# Mutating a nanobody against an antibiotic biosynthesis monooxygenase family protein

The target, an antibiotic biosynthesis monooxygenase family protein from Hyphomicrobiales (possibly just one domain): MQCIAAKEQTREVATEVTVINKFAISPEAIDAFLAEFRAHRDLLAAQPGFLDGALYRKVDGPGRFTIVNLARWGSVEALRSARDALVRAYAARGEDPSSAYRRLGVEADLATYQALESY

The starting nanobody (VHH): QVQLVESGGGLVQAGGSLRLSCAASGFTISDYDVYWYRQAPGKEREWVAAISDGGGSTRYADSVKGRFTISRDNAKNTVYLQMNSLKPEDTAVYYCNVVKFKSLFSLDMYWGQGTQVTVSA

Predicted structure:
């Protein structure tokens, strides 16, 4: 599929970004982790500028991360607005979102990427 | 000790200006996104403004756009909220909140104690 529309949209200064979040989770904590993840994923996926996402489970290999999430956003600005909405939701509820993951012993790696190429 | 302290509040007449400060100690504020919230008596806490950890993105609630400006001075480990053309409805306790994302759903979040802003007619 050739995507002329994506190149035309790039003229409007919007650049897609992909958030990659990797989790090291013990086997006994995975179900509790997924329950928390899905609630937060649903909030973010409802925000303007969310394009799509995928959640992966490791099936083989020596890497330490057991779950990986990819989420594509139409721009860095859209991602920032979505993160603002998440922060506002926690602020309104008086919650510390990190406490559940600390109790479960989940380690995470988070970064935002731009695609260099598709192949 | 991690500490976040707001200052600069006070009593001001409508149309006046105040500058609030949010000063961090025990951590580097430039690593964090910074949010200002306000809460009037009997009301829910309301988001006001945000600035990214790099300072490249500022965002404002519609009720304050054009009147309030958020900025940071990393050398002083401090973020500011400049409030101009103040209205009685801006009366509230203003809170500084710092956030650093560790994962999509895991973040370090610290709150200050609040500073009172009172705008008289």

The site is mostly helical, taking in target H40 and L44, the stretch from L79 to A91, and P97 to R102. Target strand residues V19, N21 and L110 to T112 also contribute, as do loop residues E95 and D96. Initially, the binder's CDR1, CDR2 and framework lie along target R80 to A91, while CDR3 reaches toward target F37, H40, L44 and Y101. Numbering is sequential along each chain, with no antibody scheme applied.

All the structures and changes in binding here come from computation rather than measurement. Each step mutates the best design so far, which I'll call the template.

## Step 1: F101Y

Versus the template, the F101Y variant is probably the weaker binder. In CDR3, binder F101 rests against target R83 and V87. Tyrosine adds only a hydroxyl, which could be costly to bury, but the variant has no reliable pose to check that against. The starting design remains the template.

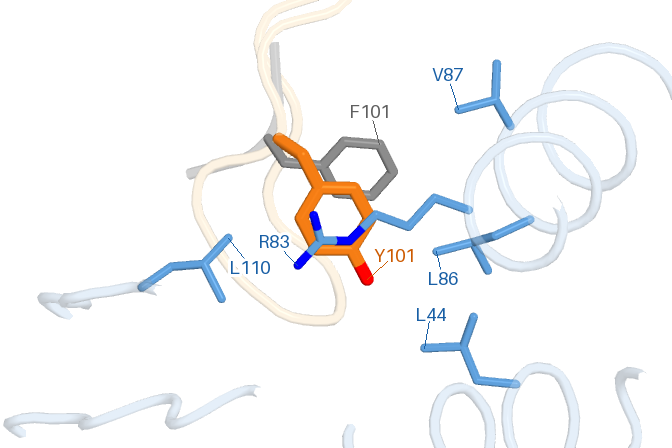
F101Y, with the old side chain in gray, the new one in orange, and target L44, R83, L86, V87 and L110 in blue. These views use one predicted model apiece and draw its polar contacts as dashes; a bond that most other predictions lack is treated as absent in the text.

## Step 2: F105I/S106I/L107I

With F105I/S106I/L107I in CDR3, predicted binding goes up sharply. Binder I105 keeps the phenylalanine's contacts with target H40 and Y101 and trades F37 for L110. Where S106 only grazed target S98 and Y101, I106 settles against Y90 and P97. Binder 107 gives up its packing against target P97 and its backbone hydrogen bond to S98.

The pose shifts too, bringing binder K102 and S103 onto target L110 and giving S103 a backbone hydrogen bond to target R83. The new hydrophobic contact at 106 is a plausible contributor, though no single mutation can take the credit. This variant becomes the template.

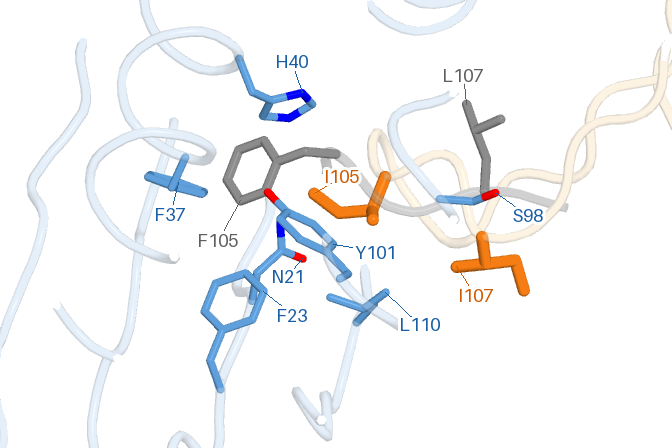
F105I and L107I, with target F37, H40, S98, Y101 and L110.

## Step 3: V99W

As a result of V99W, predicted affinity drops steeply. Binder V99, early in CDR3, touches target V87. Tryptophan keeps that contact and reaches target Y90 and A91, but binder S103 loses its contact with target A111 and its hydrogen bond to T112. The large ring may gain local packing at the cost of displacing the loop. V99 stays.

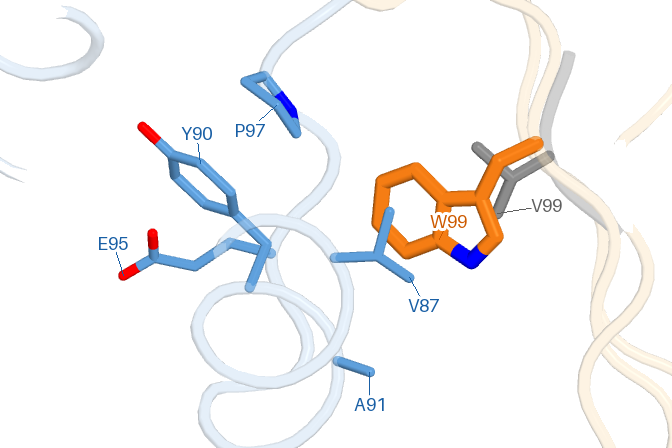
V99W, with target V87, Y90 and A91.

## Step 4: I106W

Next to the template, the I106W variant is probably a far weaker binder. The tryptophan leaves the isoleucine's spot on target Y90 and P97 for S98, Y101 and R102, and binder I107 fills the vacancy as the pose shifts. Binder K102 loses target L110, and S103 loses target R83 and A111. The ring appears too big for the original spot, so I106 stays.

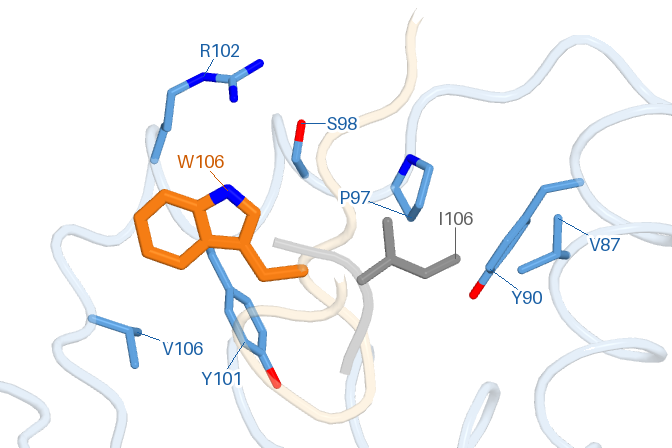
I106W, with target Y90, P97, S98, Y101 and R102.

## Step 5: I106Y

With I106Y, modelled binding goes down a long way. Tyrosine also abandons target Y90 and P97, landing on S98 and Y101. CDR3 picks up contacts with target L86, F23 and F37, but binder K102 and S103 come off target L110, and the backbone hydrogen bond to target R83 goes. Both aromatics seem to unseat the loop, and the template is unchanged.

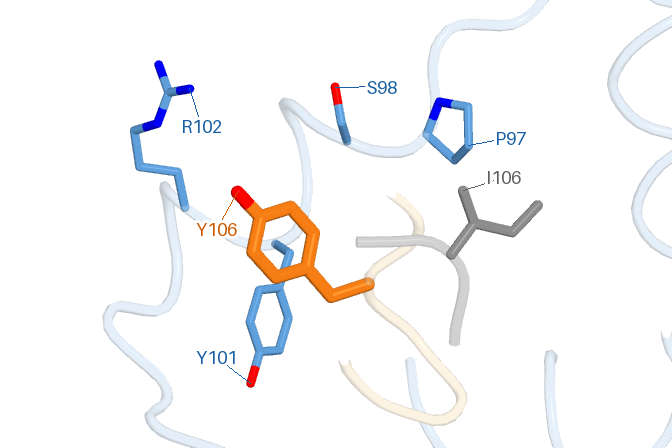
I106Y, with the old binder laid onto the new pose and target P97, S98, Y101 and R102.

## Step 6: D33E/Y35H/I105V

D33E/Y35H/I105V brings a large decrease in computed affinity. In CDR1, the longer E33 forms a salt bridge with target R83, which D33 hardly reached, but also puts negative charge near target D84. Binder H35 keeps target V87 while losing the tyrosine's hydrogen bond and packing with D84. In CDR3, V105 retains target L110 but not H40 or Y101. Any of these costs might outweigh the salt bridge, and none of the mutations is kept.

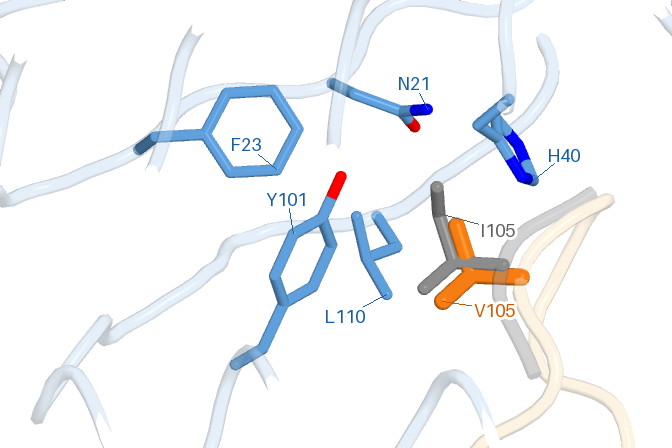
I105V, with target H40, Y101 and L110.

## Step 7: L104D

Versus the template, the L104D variant is probably the stronger binder. In CDR3, L104 sits against target V19, L44, W73 and L79. Aspartate keeps V19, L44 and the backbone hydrogen bond to target H40, and adds a hydrogen bond to target N21.

Elsewhere, binder D33 gains a salt bridge with target R83, and F101 reaches target L86. Binder S103 picks up target V19 but loses its hydrogen bonds to R83 and T112. The likely lesson is that a mostly greasy site can suit a short polar side chain when it offers a hydrogen-bond partner. L104D joins the template.

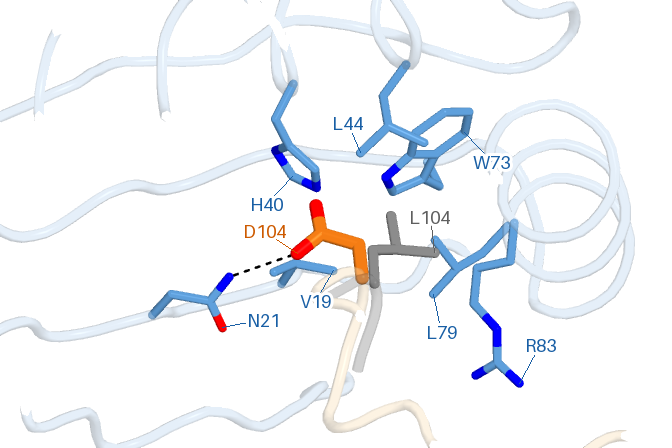
L104D, with target V19, N21, H40, L44, W73 and L79.

## Step 8: D104G

With D104G, predicted binding goes down. The aspartate's contacts with target V19, N21, H40 and L44 disappear, and in a different pose the glycine only brushes target Y90 and E95. Removing the side chain probably takes away an anchor while making the loop floppier. D104 stays.

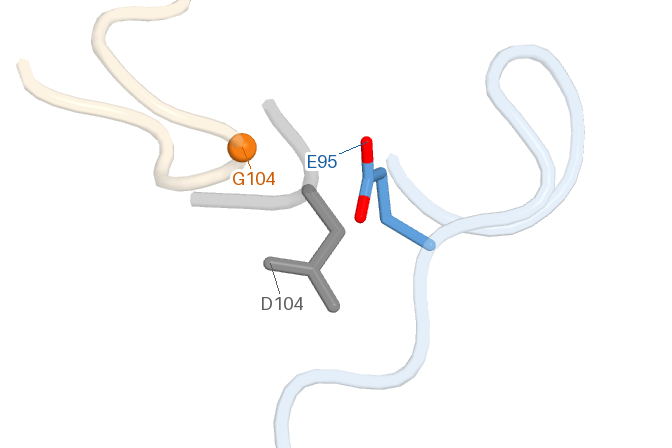
D104G, with the old binder laid onto the new pose and target E95.

## Step 9: R59W/S103Q/I106V

As a result of R59W/S103Q/I106V, expected affinity falls sharply. In CDR2, R59 lies against target R80, despite their like charges, and forms a salt bridge with target D84. Tryptophan scarcely reaches either. Binder Q103 keeps the serine's packing but exchanges its hydrogen bond to target N21 for bonding to T112. Binder V106 holds target P97 and loses L86 and Y90. The lost salt bridge and thinner packing are reasonable suspects, but the effects can't be separated. The template stands.

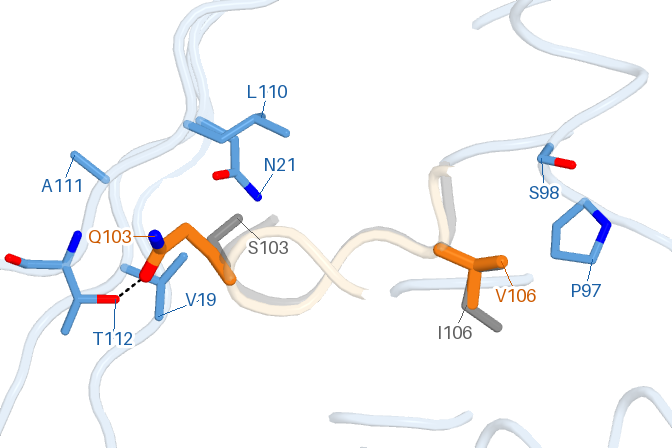
S103Q and I106V, with target V19, N21, P97, L110 and T112.

## Step 10: M109D

Compared with the template, the M109D variant is probably much the weaker binder. M109, late in CDR3, lies against target D96 and P97. Aspartate finds no stable contact, and binder I106 loses target Y90 as well. A short acid is presumably a poor substitute for a flexible hydrophobe beside a proline and another acid. M109 stays.

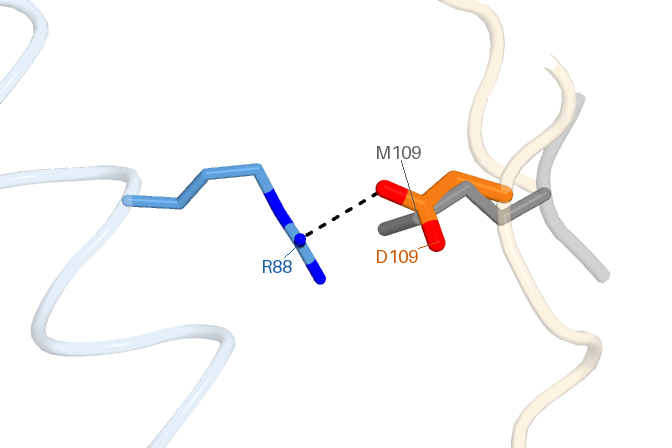
M109D, with the old binder laid onto the new pose and target R88.

## Step 11: I105W

With I105W, predicted binding stays about where it was. Tryptophan keeps target H40, Y101 and L110 and adds F23 and F37, while binder D104 and I107 gain some packing. Against that, binder F101, I106 and M109 lose target L86, Y90 and D96, respectively. There seems to be room for a big ring here, with gains and losses roughly cancelling. The template keeps I105.

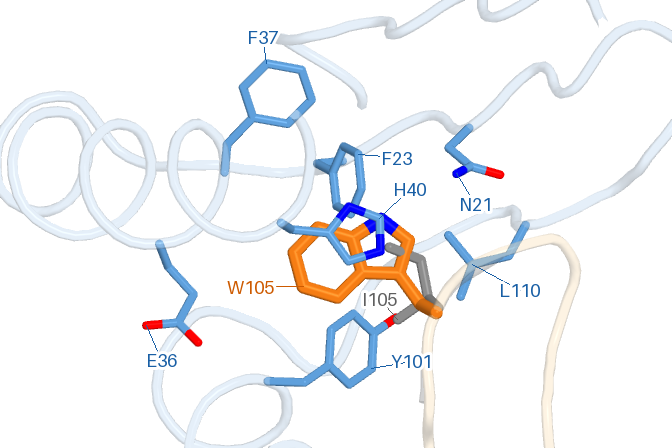
I105W, with target F23, F37, H40, Y101 and L110.

## Step 12: F101E/S103Q/I105A

After F101E/S103Q/I105A, computed affinity decreases greatly. In the template, binder F101 covers target R83, L86 and V87, S103 hydrogen-bonds to target N21, and I105 meets target H40, Y101 and L110. The variant can't be placed with confidence, so its contacts offer no explanation. Stripping hydrophobic bulk from CDR3 is one possible cause. Nothing is carried forward.

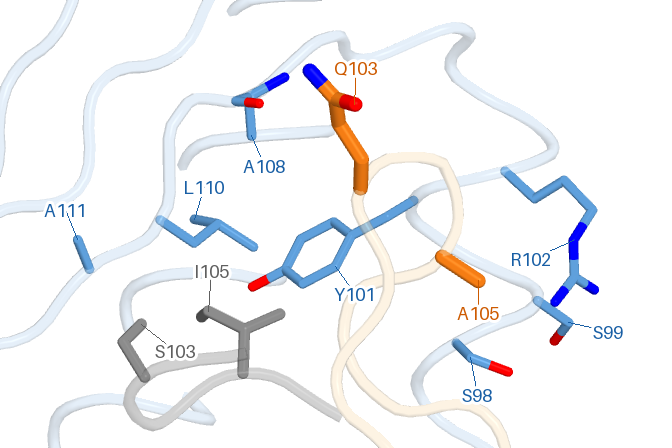
S103Q and I105A, with the variant laid onto the earlier design's pose and target Y101, R102, L110 and A111.

## Step 13: Y35N/F101I/D108N

Versus the template, Y35N/F101I/D108N is expected to bind far more weakly. Binder N35 loses the tyrosine's hold on target D84 and V87, and I101 keeps target R83 and V87 but misses L86. Binder 108, in CDR3, only skims target S98 and R102 either way. Binder D33 also loses its salt bridge, and R59 comes near the like charge of target R88. Replacing both aromatics plausibly loosens the grip on this helix. The template is retained.

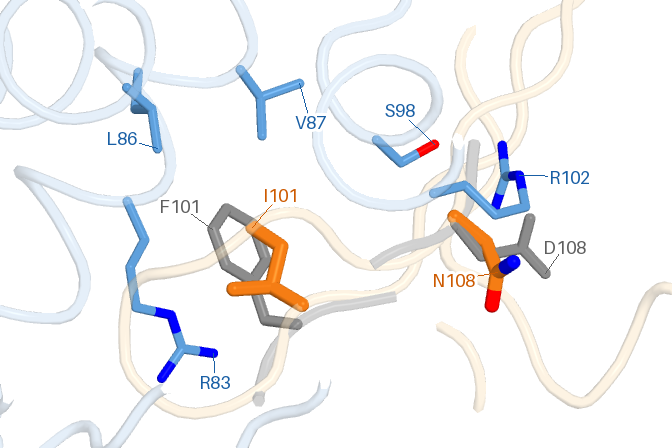
F101I and D108N, with target R83, L86, V87, S98 and R102.

## Step 14: S57G

With S57G, modelled binding more or less stays put. In CDR2, S57 leans on target R80, and glycine leaves only a glancing contact. That suggests this side chain contributes little. With no clear gain, S57 stays.

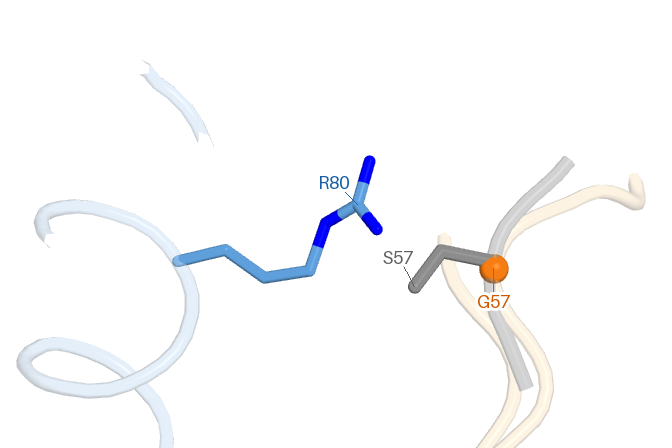
S57G, with target R80.

## Step 15: D33N/V99S/F101S

As a result of D33N/V99S/F101S, predicted affinity decreases by a wide margin. Neutral N33 loses the salt bridge to target R83. The serines at binder 99 and 101 hardly reach target V87 and R83, where valine and phenylalanine packed. Binder I106 and M109 now touch target V87, but I106 loses target Y90, and the rearrangement apparently can't replace the missing charge and nonpolar surface. The template is unchanged.

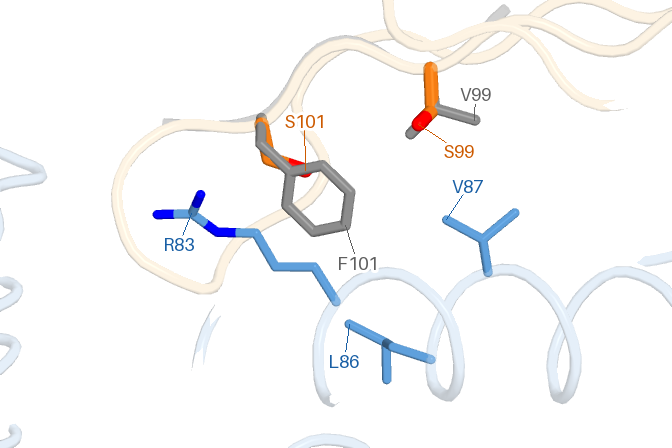
F101S and V99S, with target R83, L86 and V87.

## Step 16: S57R/N97D/I106T

Against the template, the S57R/N97D/I106T variant is probably a far weaker binder. No dependable pose emerges, so only the old contacts offer clues. Binder R57 would bring positive charge near target R80, and T106 would put a hydroxyl against target L86, Y90 and P97. N97D adds a charge at the base of CDR3, which had only marginal contact with target V87. None is kept.

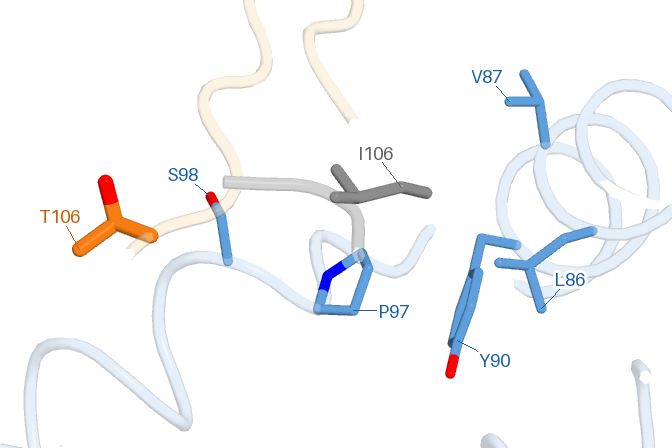
I106T, with the variant laid onto the earlier design's pose and target L86, Y90 and P97.

## Step 17: V99P

With V99P, expected binding goes down. Proline still touches target V87, so the local contact doesn't explain it. Further off, binder D33 loses its salt bridge with target R83 and approaches target D84, while M109 loses target D96. Binder Y37 gains target V87 and S103 regains its backbone hydrogen bond to target R83, apparently without making up the difference. Proline's constrained backbone may be reshaping the loop. V99 stays.

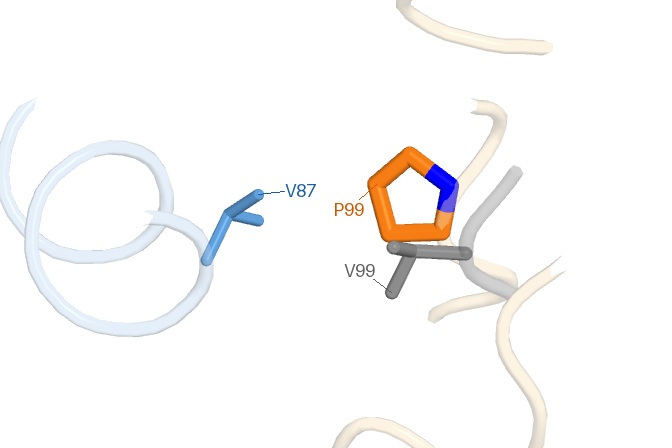
V99P, with target V87.

## The resulting design: L104D/F105I/S106I/L107I

The best design overall comes from step 7 and includes the mutations of step 2. It has a confidently modelled interface and is predicted to bind far better than the start.

Its sequence: QVQLVESGGGLVQAGGSLRLSCAASGFTISDYDVYWYRQAPGKEREWVAAISDGGGSTRYADSVKGRFTISRDNAKNTVYLQMNSLKPEDTAVYYCNVVKFKSDIIIDMYWGQGTQVTVSA

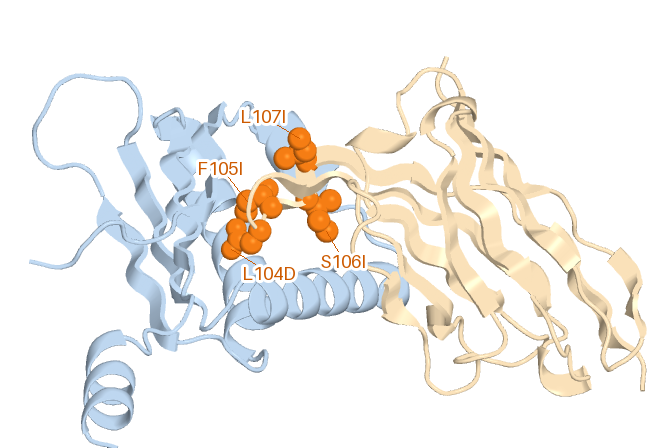
The whole final complex, with the target in pale blue, the binder in pale orange, and side chains that differ from the start as orange spheres.

## What this target wants from a binder

The predictions favor a CDR3 that combines a small polar tip with hydrophobic neighbours. Binder S103 and D104 hydrogen-bond to target N21, and aspartate is preferred to leucine or glycine at 104. Binder 106 does best with isoleucine against target L86, Y90 and P97, while 105 accepts isoleucine or tryptophan against target H40, Y101 and L110. Methionine at 109 suits target D96 and P97.

Along the target helix bearing R83, D84 and V87, the predictions favor valine at binder 99 and phenylalanine at 101. Binder D33, Y35 and R59 supply salt bridges and hydrogen bonding there and look worth keeping, although they were only changed alongside other residues. The side chain of binder S57 appears to matter little.

The changes to avoid, by these predictions, are aromatics at binder 106, tryptophan or proline at 99, tyrosine at 101, glycine at 104 and aspartate at 109. Be wary, too, of any larger side chain that gains contacts of its own while pulling the rest of CDR3 off the target.